Editing a minibinder against a Bacillaceae PRD domain-containing protein

The surface covered by the binder on this PRD domain-containing protein from Bacillaceae is mostly helical, with hydrophobic side chains lying among charged ones and short stretches of loop alongside. The binder was a helical miniprotein of 69 residues. All structures and binding outcomes described here are computational predictions, and none comes from an assay.

Target sequence: MNQIQLEEKLSILLTSRVITKNAFNTTLNTFVFLSEKLKKEVIKDSEMFWTHMAMALTRIKEGESEEVPANAIINEMYETPYKSAIEEVIDFIHSLAGLELPEGELVYFYLHLHKVIESNK

Starting binder: SRRRRRRRRARRRMRGLLALAASLAAEELSGTSTEAEEKAFAFLVEVLKSEFGLSDEEIERGIQEELSQ

Predicted starting complex, target first:
Amino acid sequence: MNQIQLEEKLSILLTSRVITKNAFNTTLNTFVFLSEKLKKEVIKDSEMFWTHMAMALTRIKEGESEEVPANAIINEMYETPYKSAIEEVIDFIHSLAGLELPEGELVYFYLHLHKVIESNK
Amino acid sequence: SRRRRRRRRARRRMRGLLALAASLAAEELSGTSTEAEEKAFAFLVEVLKSEFGLSDEEIERGIQEELSQ
Repeated sequence: MNQIQLEEKLSILLTSRVITKNAFNTTLNTFVFLSEKLKKEVIKDSEMFWTHMAMALTRIKEGESEEVPANAIINEMYETPYKSAIEEVIDFIHSLAGLELPEGELVYFYLHLHKVIESNK
Repeated sequence: SRRRRRRRRARRRMRGLLALAASLAAEELSGTSTEAEEKAFAFLVEVLKSEFGLSDEEIERGIQEELSQ
């Protein structure tokens, strides 16, 4: 998908009040950030990742910041050649959204960012 | 409780998506749907499956319930 297609889909979720404006903006800007990192305007196989991200940021903003003890699983998931790129993207999300992803979401983000980067390198 | 509020908010988001999907389904039945609206419907179905874990049967039932109101 490209930026315009993502914006259209996020707008559907925003106008139906499924996601917040912060989630809309953070997700769209993270797409641009990753697009620049990959040097690709089209990021294949990413629609459901961006959708999940927007939904997760909305849930977390509503005060759903619970700890999930998953350190062993997270360590296995971090064995990726894209660790540095993934952490840059996650740091960008944290800074722009003004929140930190809980451990359960970090597992999801690492797994799916690995797949997205792998498919679009 | 926090858990009850969380479930209530999730249910409201799911119903909002089902209501929008039902509106698009009604346009298709009347033969007035555009390609963009058909793509929007497909997207909403995928969100309901991926984020709420609904089966195709549960989504169809939810849409029919929205259309009957």

In the starting model, the binder's first helix laid R13 and L17 against target V18, while its arginines reached target E62 and E64. From the second helix, F43 lay among target K9, L13, E47 and M48, V47 met target T51, and E51 and F52 shared target M55.

The first candidate was R9H, in the first helix, and predicted binding held about steady. Arginine had formed salt bridges with target E62 and E64, whereas histidine only rested against E62. Binder R12 picked up a salt bridge to that glutamate, which may have compensated. The edit was not kept.

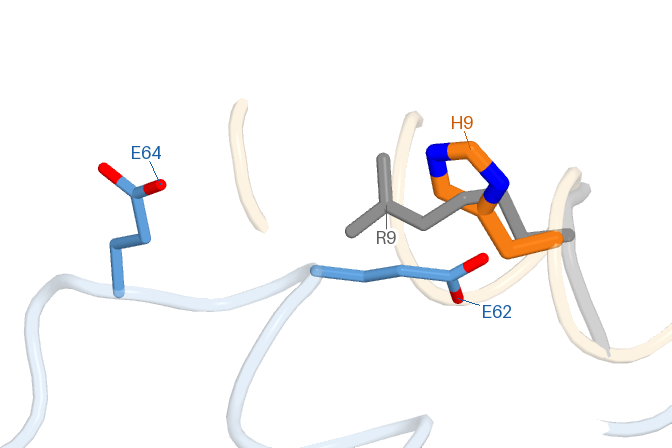
R9H near target E62 and E64, with the old side chain gray, the new one orange and target residues blue. Dashes in these pictures mark polar contacts in a single prediction; the text goes by what most predictions agree on, which may be fewer bonds.

Against the starting design, F43I in the second helix lost heavily on predicted affinity. The phenylalanine ring had reached across two target helices, and with isoleucine the binder could not be placed reliably. A shorter side chain, branched close to the backbone, probably could not span that surface. F43 stayed.

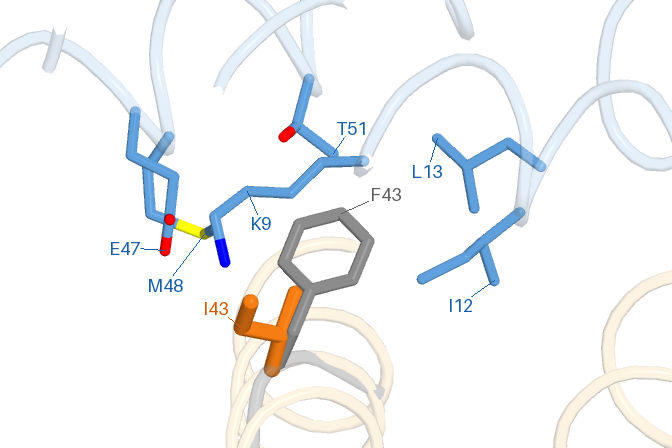
F43I overlaid on the earlier pose, with target K9, L13, E47 and M48.

Modelled binding after F43M was also sharply reduced. Methionine is hydrophobic and reaches farther than isoleucine, yet it gave no dependable arrangement of the complex and was dropped. This suggested that the site around target L13 and M48 needed the broad, flat ring as well as nonpolar character.

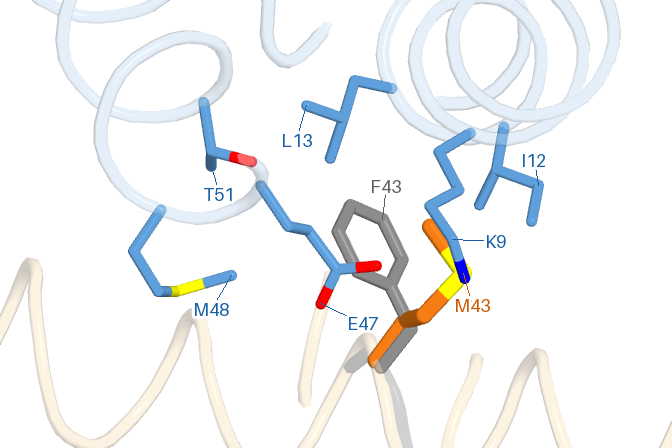
F43M overlaid on the earlier pose, with target K9, L13, E47 and M48.

For L20Y, in the first helix, predicted binding was higher. Leucine had only grazed target I12 and S16, but tyrosine settled against I12. Binder F43 and L44 also gained contact with that isoleucine, and binder R9 made a hydrogen bond to the backbone of target E62. The larger ring seems to have completed a hydrophobic cluster involving both binder helices. This became the best design so far.

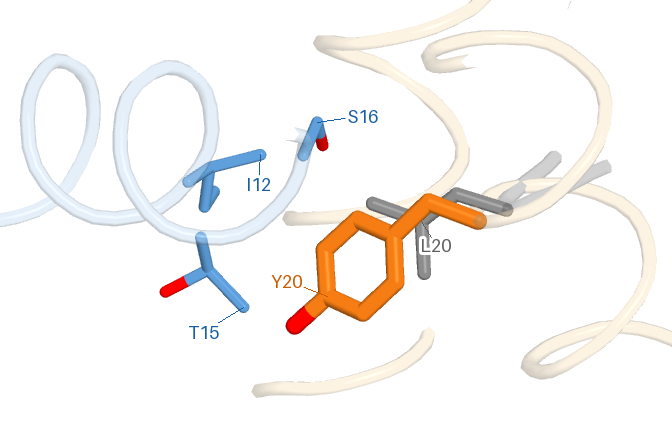
L20Y beside target I12, T15 and S16.

Compared with the best design so far, E51F in the second helix lost on computed affinity. Glutamate had touched target H52 and M55 and formed a hydrogen bond with the histidine. Phenylalanine additionally covered target M48 and T51, but the hydrogen bond disappeared, as did the contact of binder V47 with target T51. The wider coverage apparently did not repay those losses, and E51 was retained.

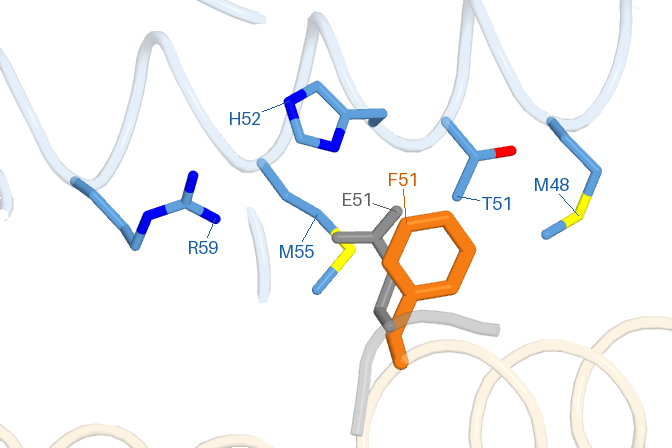
E51F among target M48, T51, H52, M55 and R59.

After V47M, one turn earlier on that helix, expected binding fell steeply. Valine had fitted against target L13 and T51, while the methionine candidate had no trustworthy docked position and was set aside. Perhaps the space between the helices suited a compact side chain and left no room for a longer one.

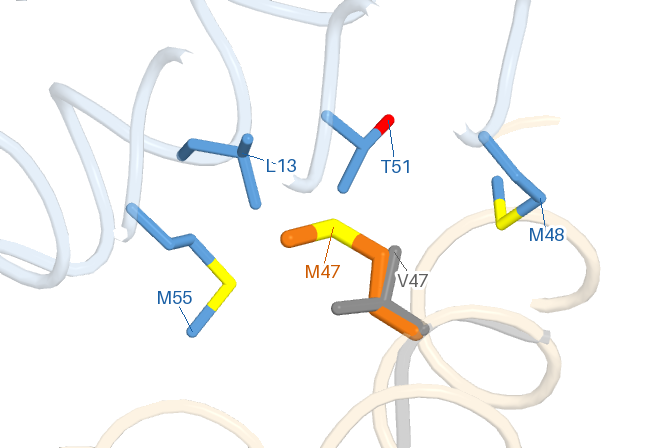
V47M superimposed on the earlier pose, with target L13, M48, T51 and M55.

For F43R, predicted binding was far lower. The ring by now touched target I12 along with its original partners, and arginine left the binder's placement uncertain. Although target E47 offered an opposite charge nearby, a charged group was probably a poor replacement among these largely nonpolar contacts. The edit was discarded.

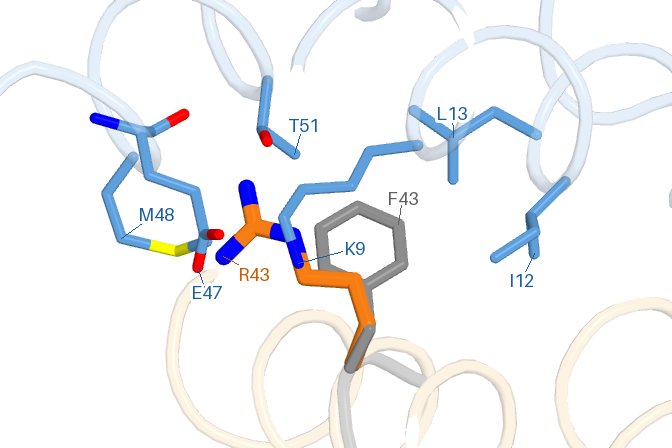
F43R superimposed on the earlier pose, with target I12, L13, E47 and M48.

The F43D candidate likewise lost by a wide margin on modelled affinity against the best design so far. No reliable complex emerged, despite target K9 as a possible partner for the acid. Short, strongly hydrated aspartate presumably failed for the reason shared by every replacement here: it could not reproduce the packing of the ring.

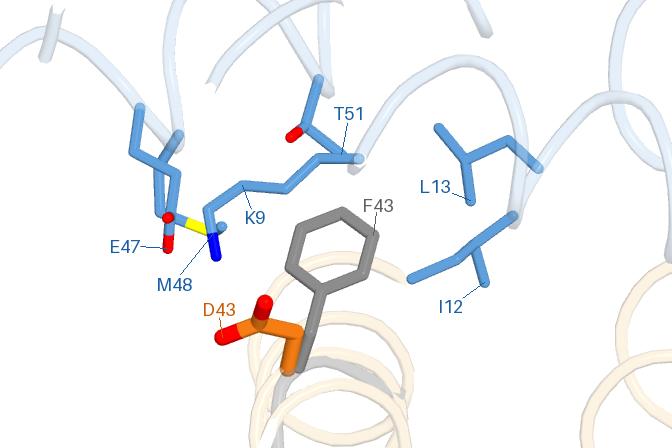
F43D laid over the earlier pose, with target K9, I12, L13 and E47.

Computed binding after G16R, in the first helix, was greatly improved. Glycine had scarcely reached target S16. Arginine lay along target R17, in a loop, and made a hydrogen bond to its backbone. This brought two positive charges close together, but the packing and hydrogen bond apparently outweighed the repulsion. Replacing glycine may also have steadied the helix. G16R was carried forward with L20Y.

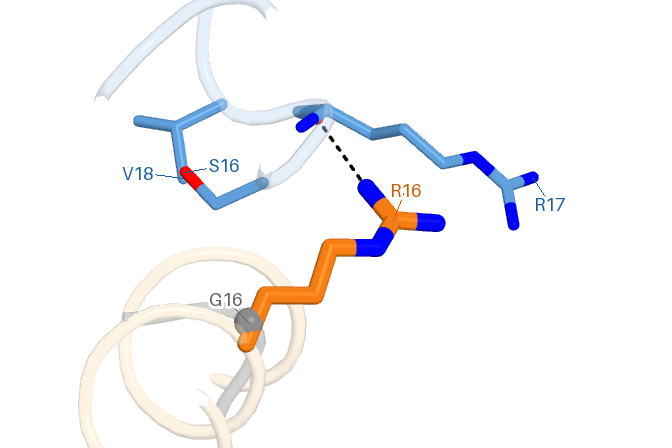
G16R beside target S16, R17 and V18.

For the neighboring edit L17M, predicted binding was much lower. Both leucine and methionine rested on target V18, and binder A40 even gained a contact with target I12, so the contacts did not explain the drop. Leucine was kept.

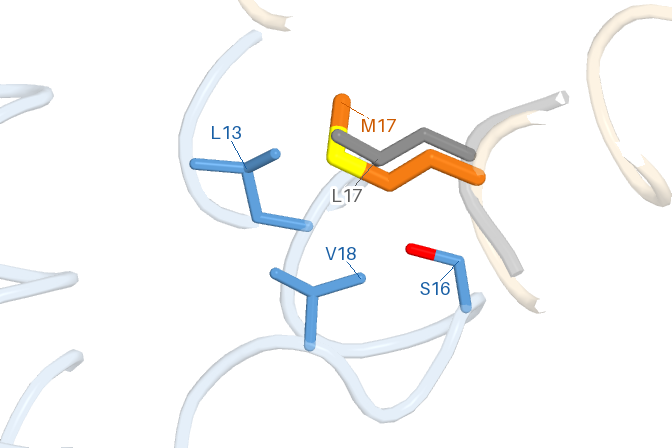
L17M near target L13, S16 and V18.

E51F was then tried on the L20Y+G16R design, and lost heavily to it on expected affinity. As before, the ring added target M48 and T51, while the hydrogen bond to target H52 and the contact between binder V47 and target T51 were lost. The same exchange in two backgrounds strengthened the case for glutamate, though it did not show which loss mattered more.

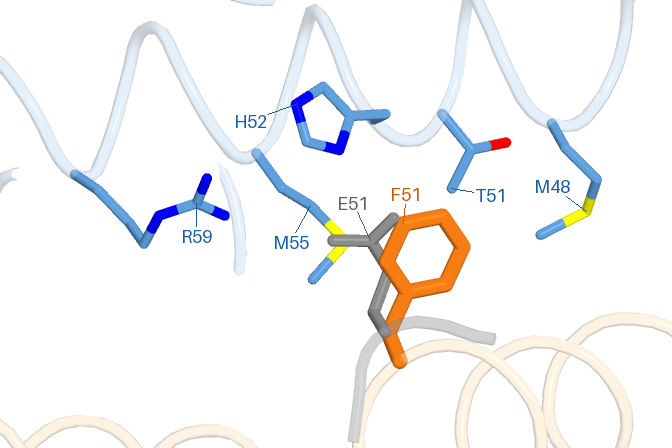
E51F with target M48, T51, H52, M55 and R59.

After R13D, in the first helix, modelled binding improved. Aspartate kept the contact with target V18 but gave up the salt bridge to target E62, which paired with binder R12 instead. Binder Y20 gained target T15 and binder A40 gained target I12, while binder R9 lost its backbone hydrogen bond. An acid may have eased repulsion within this arginine-rich helix, or the smaller side chain may have let it seat better. The best design so far now carried L20Y+G16R+R13D.

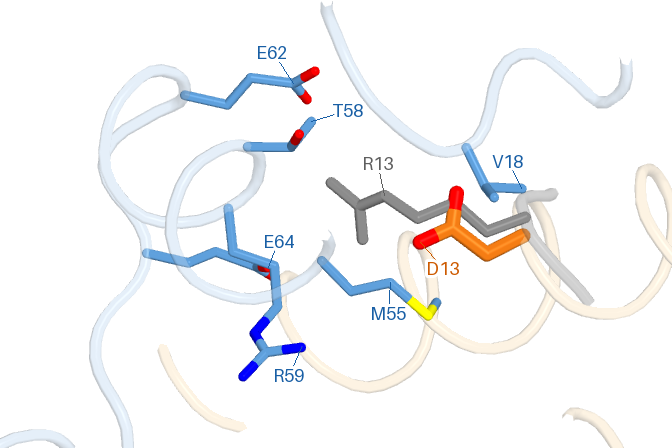
R13D near target V18, R59, E62 and E64.

For the reversion R16G, predicted binding was far lower. The hydrogen bond to the backbone of target R17 vanished, together with packing on target R17 and V18, leaving only a glancing touch on target S16. The arginine thus appeared to remain important with D13 present, and it stayed.

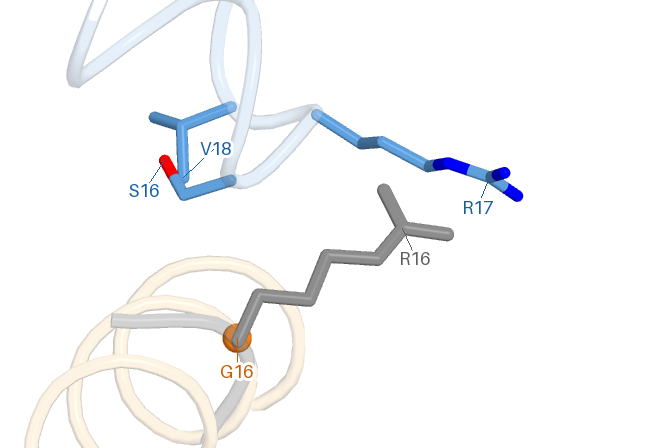
R16G beside target S16, R17 and V18.

Against the best design so far, I59V roughly tied on computed affinity. This position lay in the binder's third helix, where neither side chain made lasting contact with the target, so removing a methyl group probably left the interface undisturbed. The edit was not adopted.

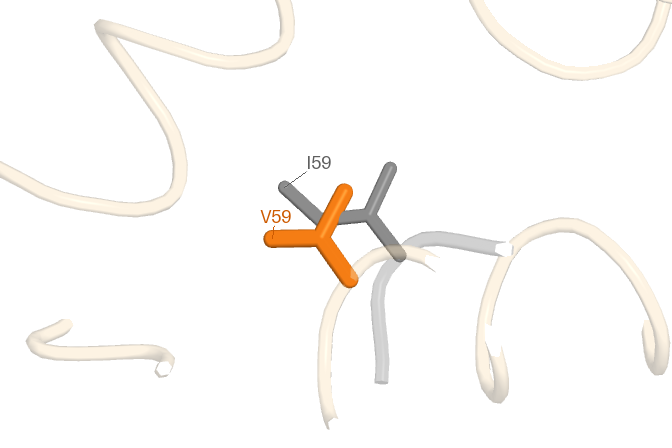
I59V, with no target residue near enough to be drawn.

Predicted binding after R9L was essentially unchanged. Arginine had lain against target T58, R59 and E62, with a salt bridge to the last, whereas leucine touched only R59. Binder V47 also lost target L13, and binder E51 lost target M55. As with histidine earlier, the charge at this position seemed dispensable, perhaps because binder R12 could serve target E62. R9 remained.

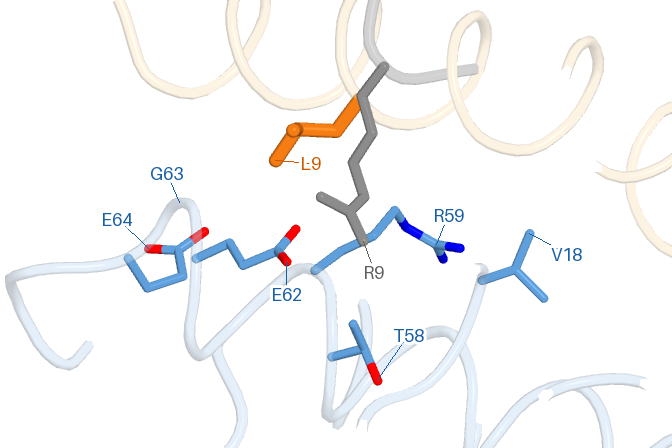
R9L near target T58, R59, E62 and E64.

For D13W, expected binding was much lower. Aspartate had sat against target V18, and with tryptophan no convincing placement was found. Since the long but flexible arginine had been accommodated here, the rigid bulk of the indole was the likelier obstacle. The edit was rejected.

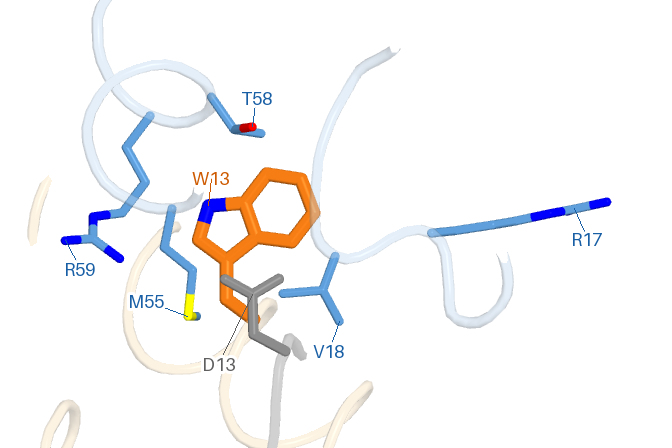
D13W laid over the earlier pose, with target R17, V18, M55, T58 and R59.

The best design overall was L20Y+G16R+R13D, which was predicted to bind far better than the start and had a confidently modelled interface.

Final binder: SRRRRRRRRARRDMRRLLAYAASLAAEELSGTSTEAEEKAFAFLVEVLKSEFGLSDEEIERGIQEELSQ

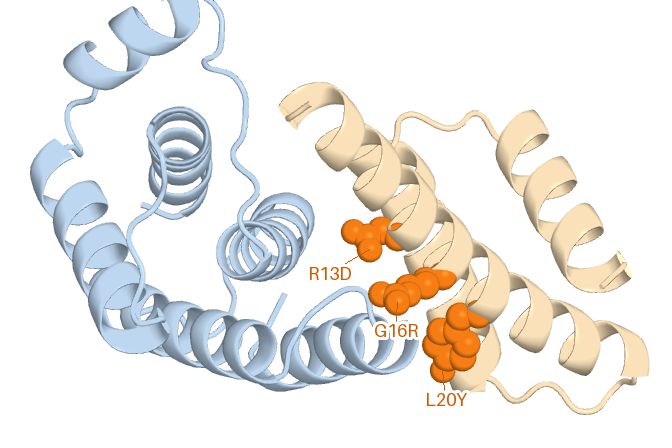
The whole final complex, with the target pale blue, the binder pale orange and side chains that differ from the start as orange spheres.

Taken together, the predictions favored a binder that surrounds target I12 and L13 with closely fitted hydrophobic groups: phenylalanine at binder position 43, tyrosine at 20 and compact valine at 47, supported by A40 and L44. At the target's R17 and V18 loop, they favored arginine at binder position 16 to reach the backbone, leucine at 17 and a small acidic residue at 13. They preferred glutamate at 51, hydrogen-bonded to target H52, while binder positions 9 and 59 tolerated the edits tried. The changes to avoid in the binder were removing the ring at 43, methionine at 17 or 47, glycine at 16, and bulky aromatics at 13 or 51.